Student: The target is Kelch-like protein 23.

Target sequence: MIQGVGNATACVVNDRVYVTGGHYGYRGTCTYEKIQTYRPDINEWSITTICPHPEYGLCSVSLNNKLYLVGGQTTITDCYDPERDEWRQMCAMKERRMECGAAVINGCIYVAGGYSYSKGTYLQSIERYDPEIDCWEIVGNLPSAARSHGCVCVFSV

Starting binder: SQILAFTLYSEKHDENYLVVVVNKDGVANVRIFAEDGKEAVEETEPFKGKMTQEEAERLAREILDRQ

Computed backbone of the complex, before any changes:
Amino acid sequence: MIQGVGNATACVVNDRVYVTGGHYGYRGTCTYEKIQTYRPDINEWSITTICPHPEYGLCSVSLNNKLYLVGGQTTITDCYDPERDEWRQMCAMKERRMECGAAVINGCIYVAGGYSYSKGTYLQSIERYDPEIDCWEIVGNLPSAARSHGCVCVFSV
Amino acid sequence: SQILAFTLYSEKHDENYLVVVVNKDGVANVRIFAEDGKEAVEETEPFKGKMTQEEAERLAREILDRQ
Repeated sequence: MIQGVGNATACVVNDRVYVTGGHYGYRGTCTYEKIQTYRPDINEWSITTICPHPEYGLCSVSLNNKLYLVGGQTTITDCYDPERDEWRQMCAMKERRMECGAAVINGCIYVAGGYSYSKGTYLQSIERYDPEIDCWEIVGNLPSAARSHGCVCVFSV
Repeated sequence: SQILAFTLYSEKHDENYLVVVVNKDGVANVRIFAEDGKEAVEETEPFKGKMTQEEAERLAREILDRQ
């Protein structure tokens, strides 16, 4: 990759791997703001865009051929359309969730768990994003609060 | 063709890796990138058949544990 980063998030949009965030520099204290894209067909890395709200502990998912960035020490949801090269800020989540789990299920984004610095605790709640109405809502709870070393899917299948 | 991409934590190396899998023409090819931005291994043998993420995670851990 062009800039080596630790603890980044990755997802695939239109046969390209988008690598977002991650840390670098002395003791990993810098958050990388550029989004690196990998094309496996030609084994080539490039810088595609800039993350509008760089955060530690972001998650990324692919939905409807767009890149969604969720999580971190923020409730902001950003959506990147690679075909238009445009960012949109979507509806905010209810909770700040560092290193939460994220998955796309039946055309909706689900996020679960993570750590909230503002509450000083691990979260149990699950939120769902419906892109048709641009809305987040709390839809359930995990059996116990959870944290991972990176963005992992807590909703297998 | 299908592309899978995910991060994988290695306990042996105490770092995360980016794993990219290309499923094409009945063969799967795996690439693994380290946190320094370089490929963690020079070559992987092609996997015969379509590789799932679960299979890719197991293979990647095995490869990294040999390093």

Tutor: Every structure and outcome here comes from computation, not from experiment.

Student: What happens with phenylalanine in place of the binder's Asn16, serine in place of Ala34 and arginine in place of Glu35?

Tutor: The candidate ranks lower than the starting design, which remains the working design. Phe16, on the second strand, gains contact with the target's Gly6, Asn7 and His149. In the loop, Arg35 keeps a backbone hydrogen bond to the target's Val5 but loses glutamate's packing against Val5 and Gly6. That may be the cost, though no edit is isolated.

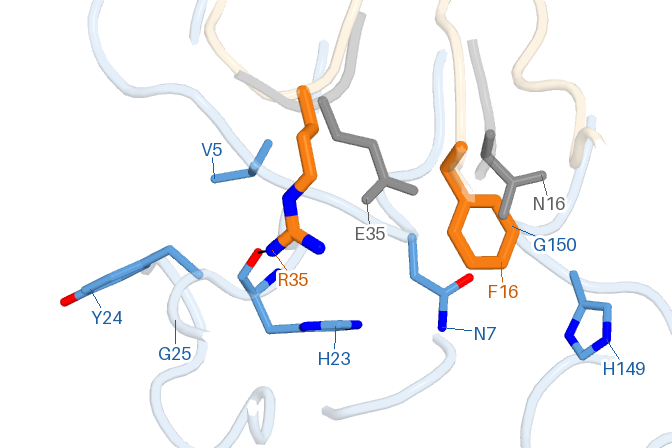
Arginine at 35 and phenylalanine at 16 near the target's Val5, Asn7 and His149, with old side chains gray, new ones orange and target residues blue. Only one of the repeated predictions is pictured each time, with dashes for its possible hydrogen bonds; only those that persist from model to model count as bonds in the text.

Student: And tyrosine in place of Ile3, with leucine in place of Ala5?

Tutor: That ranks far lower, with no reliable placement on the target. On the first strand, Ile3 normally rests against the target's Val12, Asp15 and Pro40, and Ala5 against its Val17. Larger side chains may not fit there.

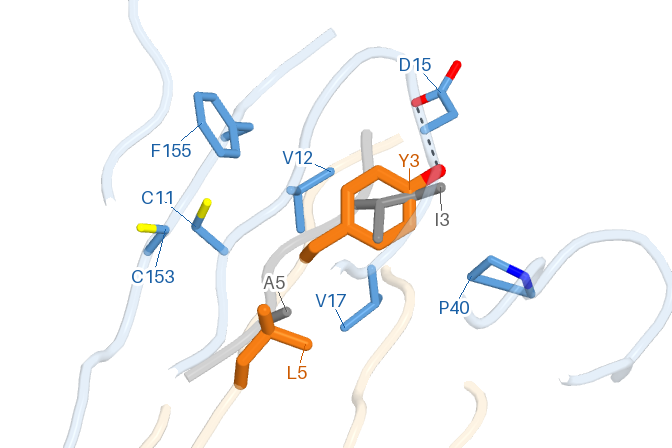
Tyrosine at 3 and leucine at 5, with the target's Val12, Asp15, Val17 and Pro40.

Student: How about phenylalanine in place of Leu4 and serine in place of Asp36?

Tutor: This ranks higher and becomes the working design. Phe4 only brushes the target's Val12, as leucine does, and Ser36 gives up a faint contact with its Gly4. Elsewhere, the binder's Leu18 gains the target's Val19, while Gly37 loses a backbone hydrogen bond to the target's Met1. Any benefit seems indirect.

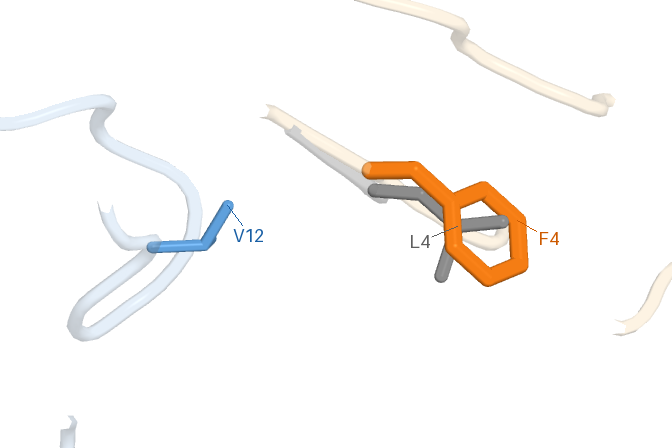
Phenylalanine at 4 beside the target's Val12.

Student: What of valine in place of Thr7, valine in place of Glu35 and arginine in place of Glu39?

Tutor: It ranks lower. Val7 grazes the target's Ala8, much like threonine, and Arg39 finds no lasting partner. Val35 makes a backbone hydrogen bond to the target's Val5 and packs against it, but is perhaps too short to reach Gly6.

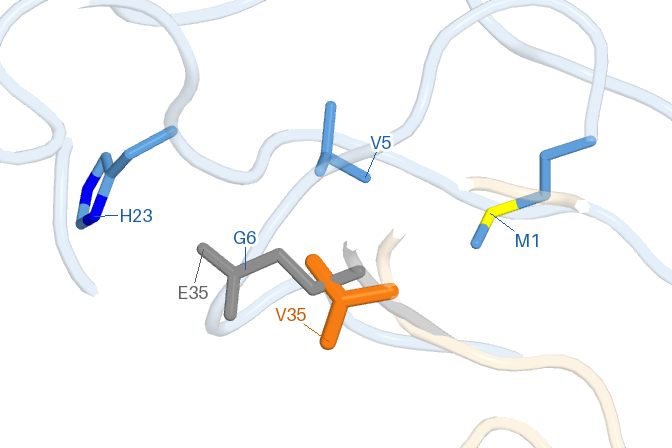
Valine at 35 near the target's Val5 and Gly6.

Student: Suppose we put leucine in place of Ile3, leucine in place of Val27 and isoleucine in place of Leu59.

Tutor: The ranking falls a long way. Leu3 adds contacts with the target's Arg16 and Val17, but Leu18 loses the target's Val19, and Arg31 its Asn43. Positions 27 and 59 make no steady contact and might affect the fold instead. Even conservative edits can add up badly.

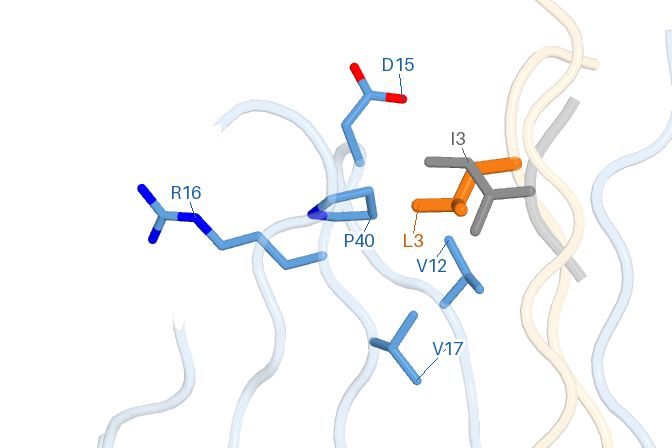
Leucine at 3 among the target's Val12, Asp15, Arg16, Val17 and Pro40.

Student: What about just isoleucine in place of Thr7?

Tutor: That candidate ranks lower. The larger, nonpolar side chain packs against the target's Ala10, while the binder's Leu18 trades the target's Val19 for Val17. The new contact may come at the expense of a neighbor's fit.

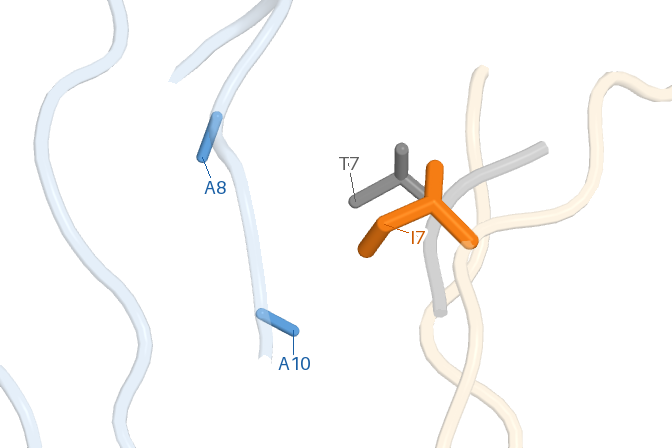
Isoleucine at 7 with the target's Ala8 and Ala10.

Student: And glutamate in place of Leu18?

Tutor: It ranks far lower, and the binder shifts on the target. Leucine reaches from the second strand to the target's Met1, Val19 and Trp45, whereas glutamate keeps only Met1. A charged group is probably costly to bury on this hydrophobic patch.

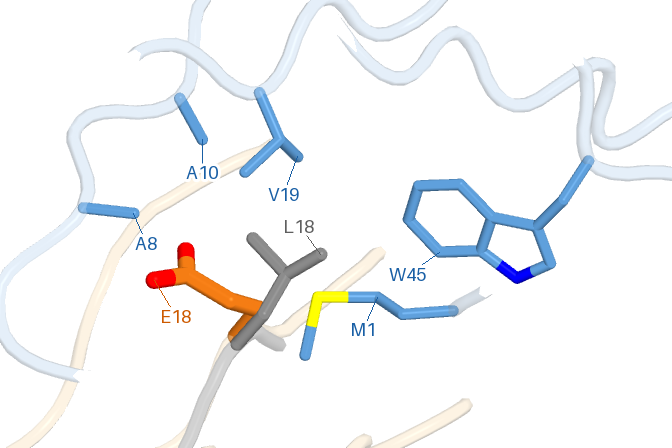
Glutamate at 18 with the target's Met1, Val19 and Trp45.

Student: How do leucine in place of Thr7, tryptophan in place of Leu18 and arginine in place of Glu35 fare?

Tutor: Together they rank far lower, and the prediction gives no dependable pose. Tryptophan may be too bulky for leucine's spot by the target's Val19 and Trp45, but the other edits could also be responsible.

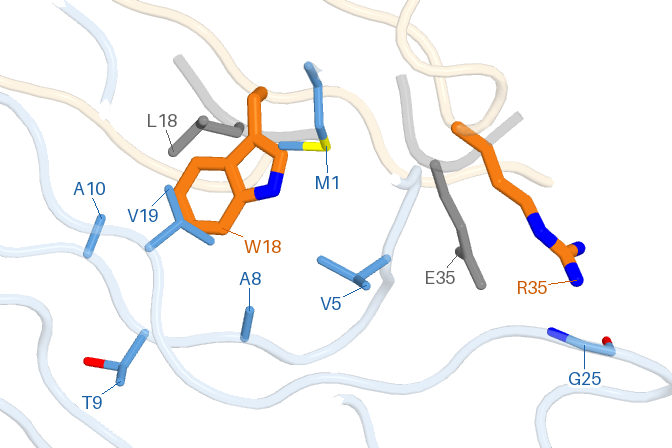
Tryptophan at 18 and arginine at 35 near the target's Met1, Val5 and Val19.

Student: What about isoleucine in place of Thr7 with phenylalanine in place of Tyr17?

Tutor: The pair ranks lower. Position 17 has no steady target contact either way. Ile7 again meets the target's Ala10 and Leu18 again leaves its Val19, and new hydrogen bonds from Glu35 to the target's backbone apparently do not compensate.

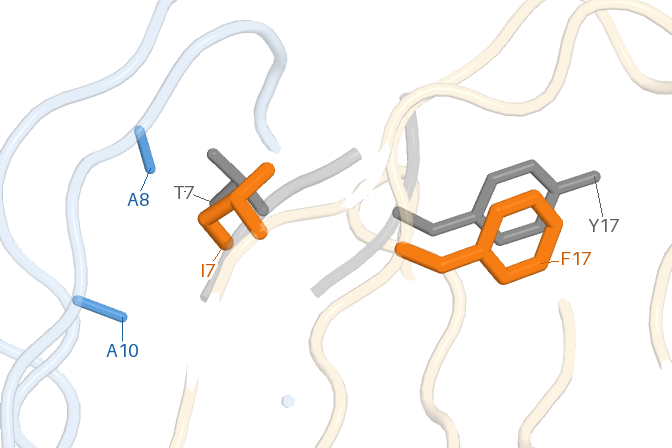
Isoleucine at 7 and phenylalanine at 17, with the target's Ala8 and Ala10.

Student: And arginine in place of Phe4?

Tutor: The ranking is about level, so Phe4 stays. Both side chains merely skim the target's Val12, which suggests the interface cares little about the chemistry here.

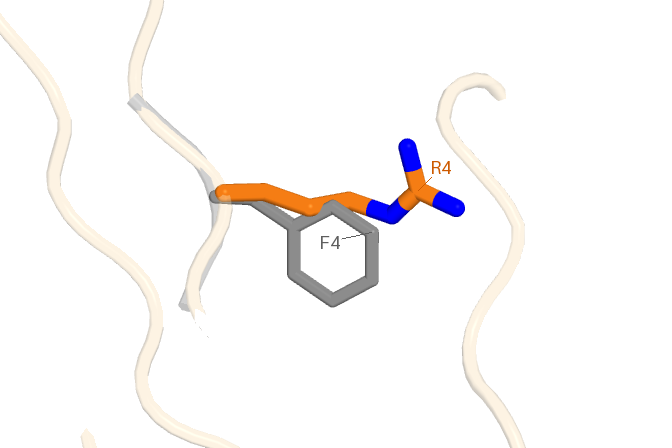
Arginine at 4, with no target residue near enough to draw.

Student: What comes of methionine in place of Ile3, glutamate in place of Phe4 and glutamine in place of Arg31?

Tutor: A far lower ranking. Met3 keeps isoleucine's partners, and Glu4 remains peripheral. On the third strand, Gln31 still hydrogen-bonds to the target's Tyr38 but lacks arginine's packing against Tyr38 and Asn43. The binder's Val20 loses Tyr38 too. Arginine's length may matter, though the edits are not separated.

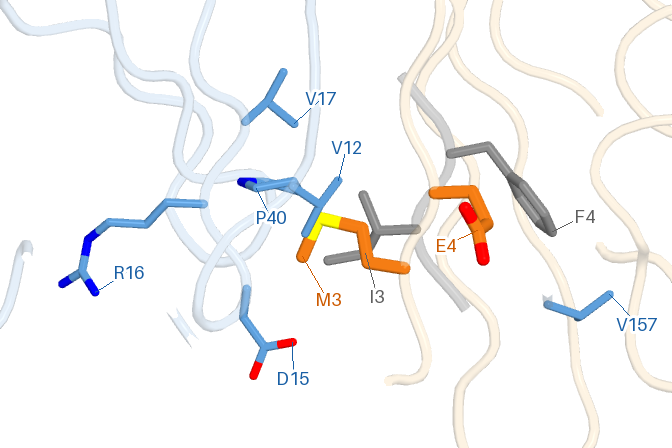
Methionine at 3 and glutamate at 4 near the target's Val12, Asp15 and Pro40.

Student: How about isoleucine in place of Thr7, phenylalanine in place of Tyr9 and aspartate in place of Glu55?

Tutor: This candidate ranks higher, and all three edits enter the working design. Ile7 now packs against the target's Ala8 rather than Ala10, Leu18 holds on to its Val19, and Gly37 regains the backbone bond to its Met1. Phe9 and the helix residue Asp55 make no steady target contact. Since isoleucine alone ranks lower, one or both may change how it sits.

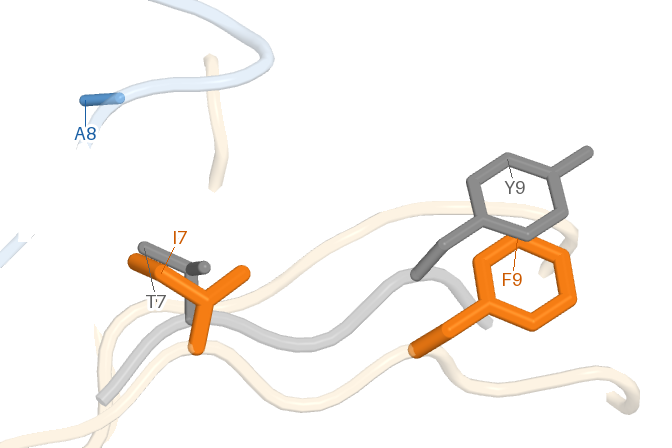
Isoleucine at 7 and phenylalanine at 9, with the target's Ala8.

Student: And isoleucine in place of Lys50?

Tutor: It ranks far lower. Neither residue at this loop position stays in touch with the target, yet Leu18 loses the target's Val19 and Val20 its Pro40. The contacts do not show how the effect travels.

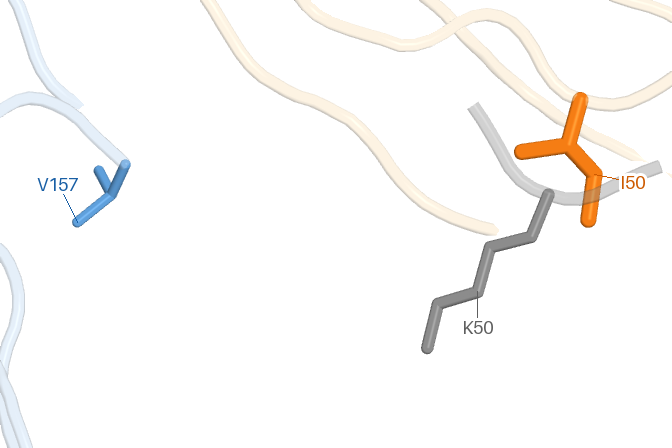
Isoleucine at 50, with the target's Val157.

Student: What about aspartate in place of both Glu35 and Glu39?

Tutor: That ranks much lower, with a shifted pose. Asp35 holds the target's Val5 but not Gly6, and Asp39 loses a slight contact with its Asn43. Ile7 and Leu18 also slip off the target's Ala8 and Val19. The charges are unchanged, so length is the likelier issue.

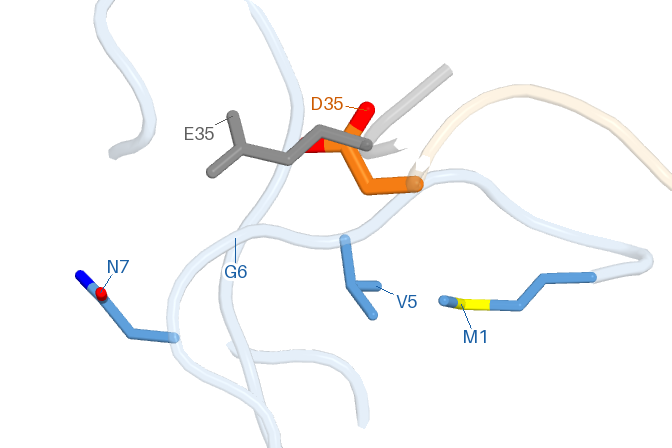
Aspartate at 35 by the target's Val5, Gly6 and Asn7.

Student: And alanine in place of Glu35?

Tutor: On its own, that edit ranks lower. The backbone hydrogen bond to the target's Val5 survives, but packing against Val5 and Gly6 disappears, suggesting that glutamate's side chain contributes as well.

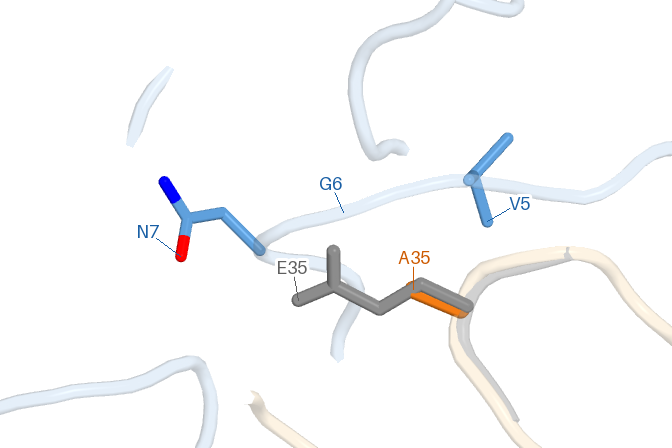
Alanine at 35 by the target's Val5, Gly6 and Asn7.

Student: What does leucine in place of Glu39 do?

Tutor: It ranks higher, and the working design takes it on. Glutamate only grazes the target's Asn43, and leucine has no steady partner, so contacts do not explain the gain. Removing a charge from this loop might help.

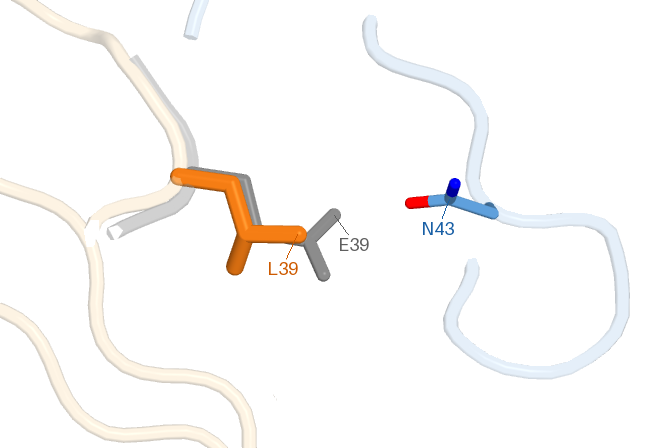
Leucine at 39 with the target's Asn43.

Student: How about alanine in place of Ile3, isoleucine in place of Arg31 and asparagine in place of Phe33?

Tutor: The candidate ranks far lower, with no trustworthy pose. Ala3 offers less to pack with, Ile31 cannot make arginine's hydrogen bonds to the target's Tyr38 and Pro40 backbone, and Asn33 lacks the ring that lies against its Tyr38 and Trp45. Any of these could contribute.

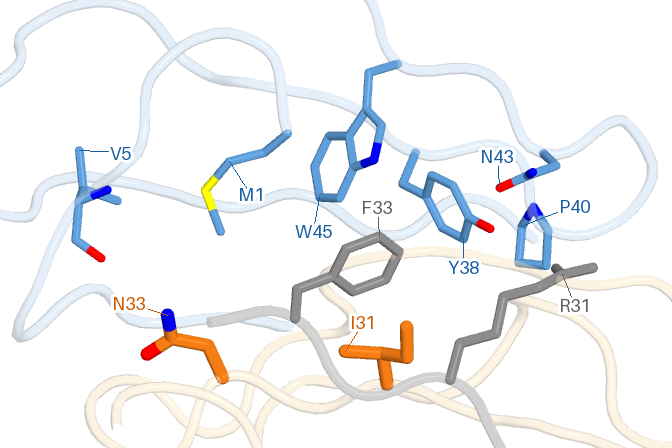
Isoleucine at 31 and asparagine at 33, laid onto the earlier design's pose, near the target's Tyr38, Pro40, Asn43 and Trp45.

Student: And alanine in place of Leu18 with isoleucine in place of Val20?

Tutor: This ranks far lower. Ile20 keeps valine's contacts with the target's Val17, Tyr38 and Pro40, but Ala18 loses its Val19 and Trp45 and hardly reaches Met1. Lost hydrophobic packing at 18 is the likelier cause.

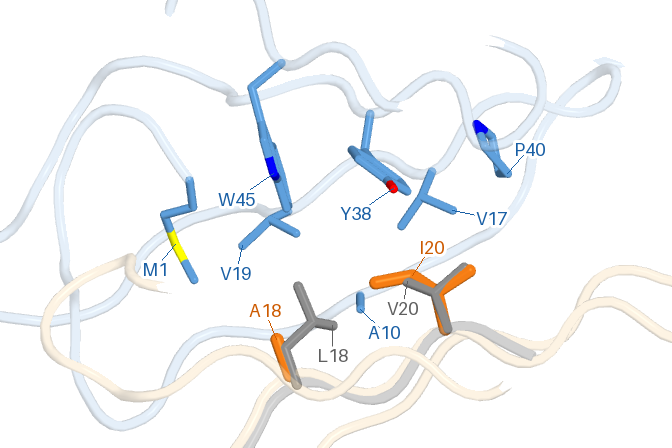
Isoleucine at 20 and alanine at 18, with the target's Val17, Val19, Tyr38 and Trp45.

Student: Which design is best overall?

Tutor: The working design, carrying Phe4, Ile7, Phe9, Ser36, Leu39 and Asp55. It ranks far higher than the start, with a confidently predicted interface.

Its sequence: SQIFAFILFSEKHDENYLVVVVNKDGVANVRIFAESGKLAVEETEPFKGKMTQEDAERLAREILDRQ

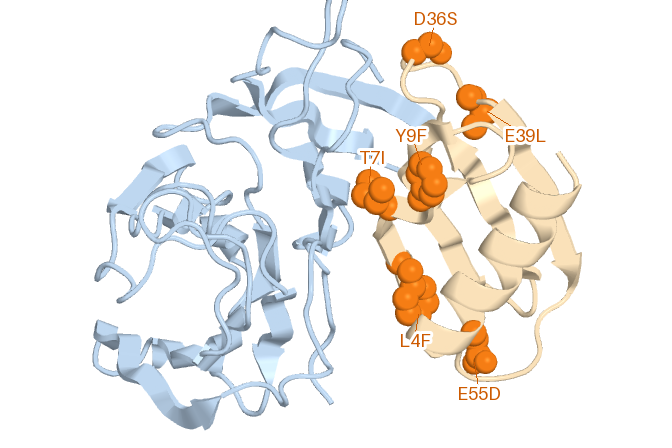
The final complex, with the target pale blue, the binder pale orange and side chains that differ from the start as orange spheres.

Student: So what does this target want from a binder?

Tutor: The predictions favor a sheet with modestly sized hydrophobic side chains. The binder's Ile3 and Ala5 cover the target's Val12, Asp15, Pro40 and Val17, while Val20 and Val22 also meet Pro40. Leu18 has the clearest support, spanning the target's Met1, Val19 and Trp45. Ile7 suits the target's Ala8, but is favored only alongside other edits.

The best design also keeps an aromatic Phe33 against the target's Tyr38 and Trp45, and a long, hydrogen-bonding Arg31 at its Tyr38, Pro40 and Asn43. In the loop, Glu35 and Gly37 bond backbone to backbone with the target's Val5 and Met1, and glutamate adds packing. Nearby, leucine is favored at 39, while position 4 seems tolerant.

The predictions argue against a negative charge at 18 and a short side chain at 35. Less certainly, because those edits come in groups, they disfavor extra bulk at 3, 5 or 18, shrinking Leu18, and replacing Arg31 or Phe33. They also favor keeping Lys50, so a residue without steady target contacts is not automatically safe to edit.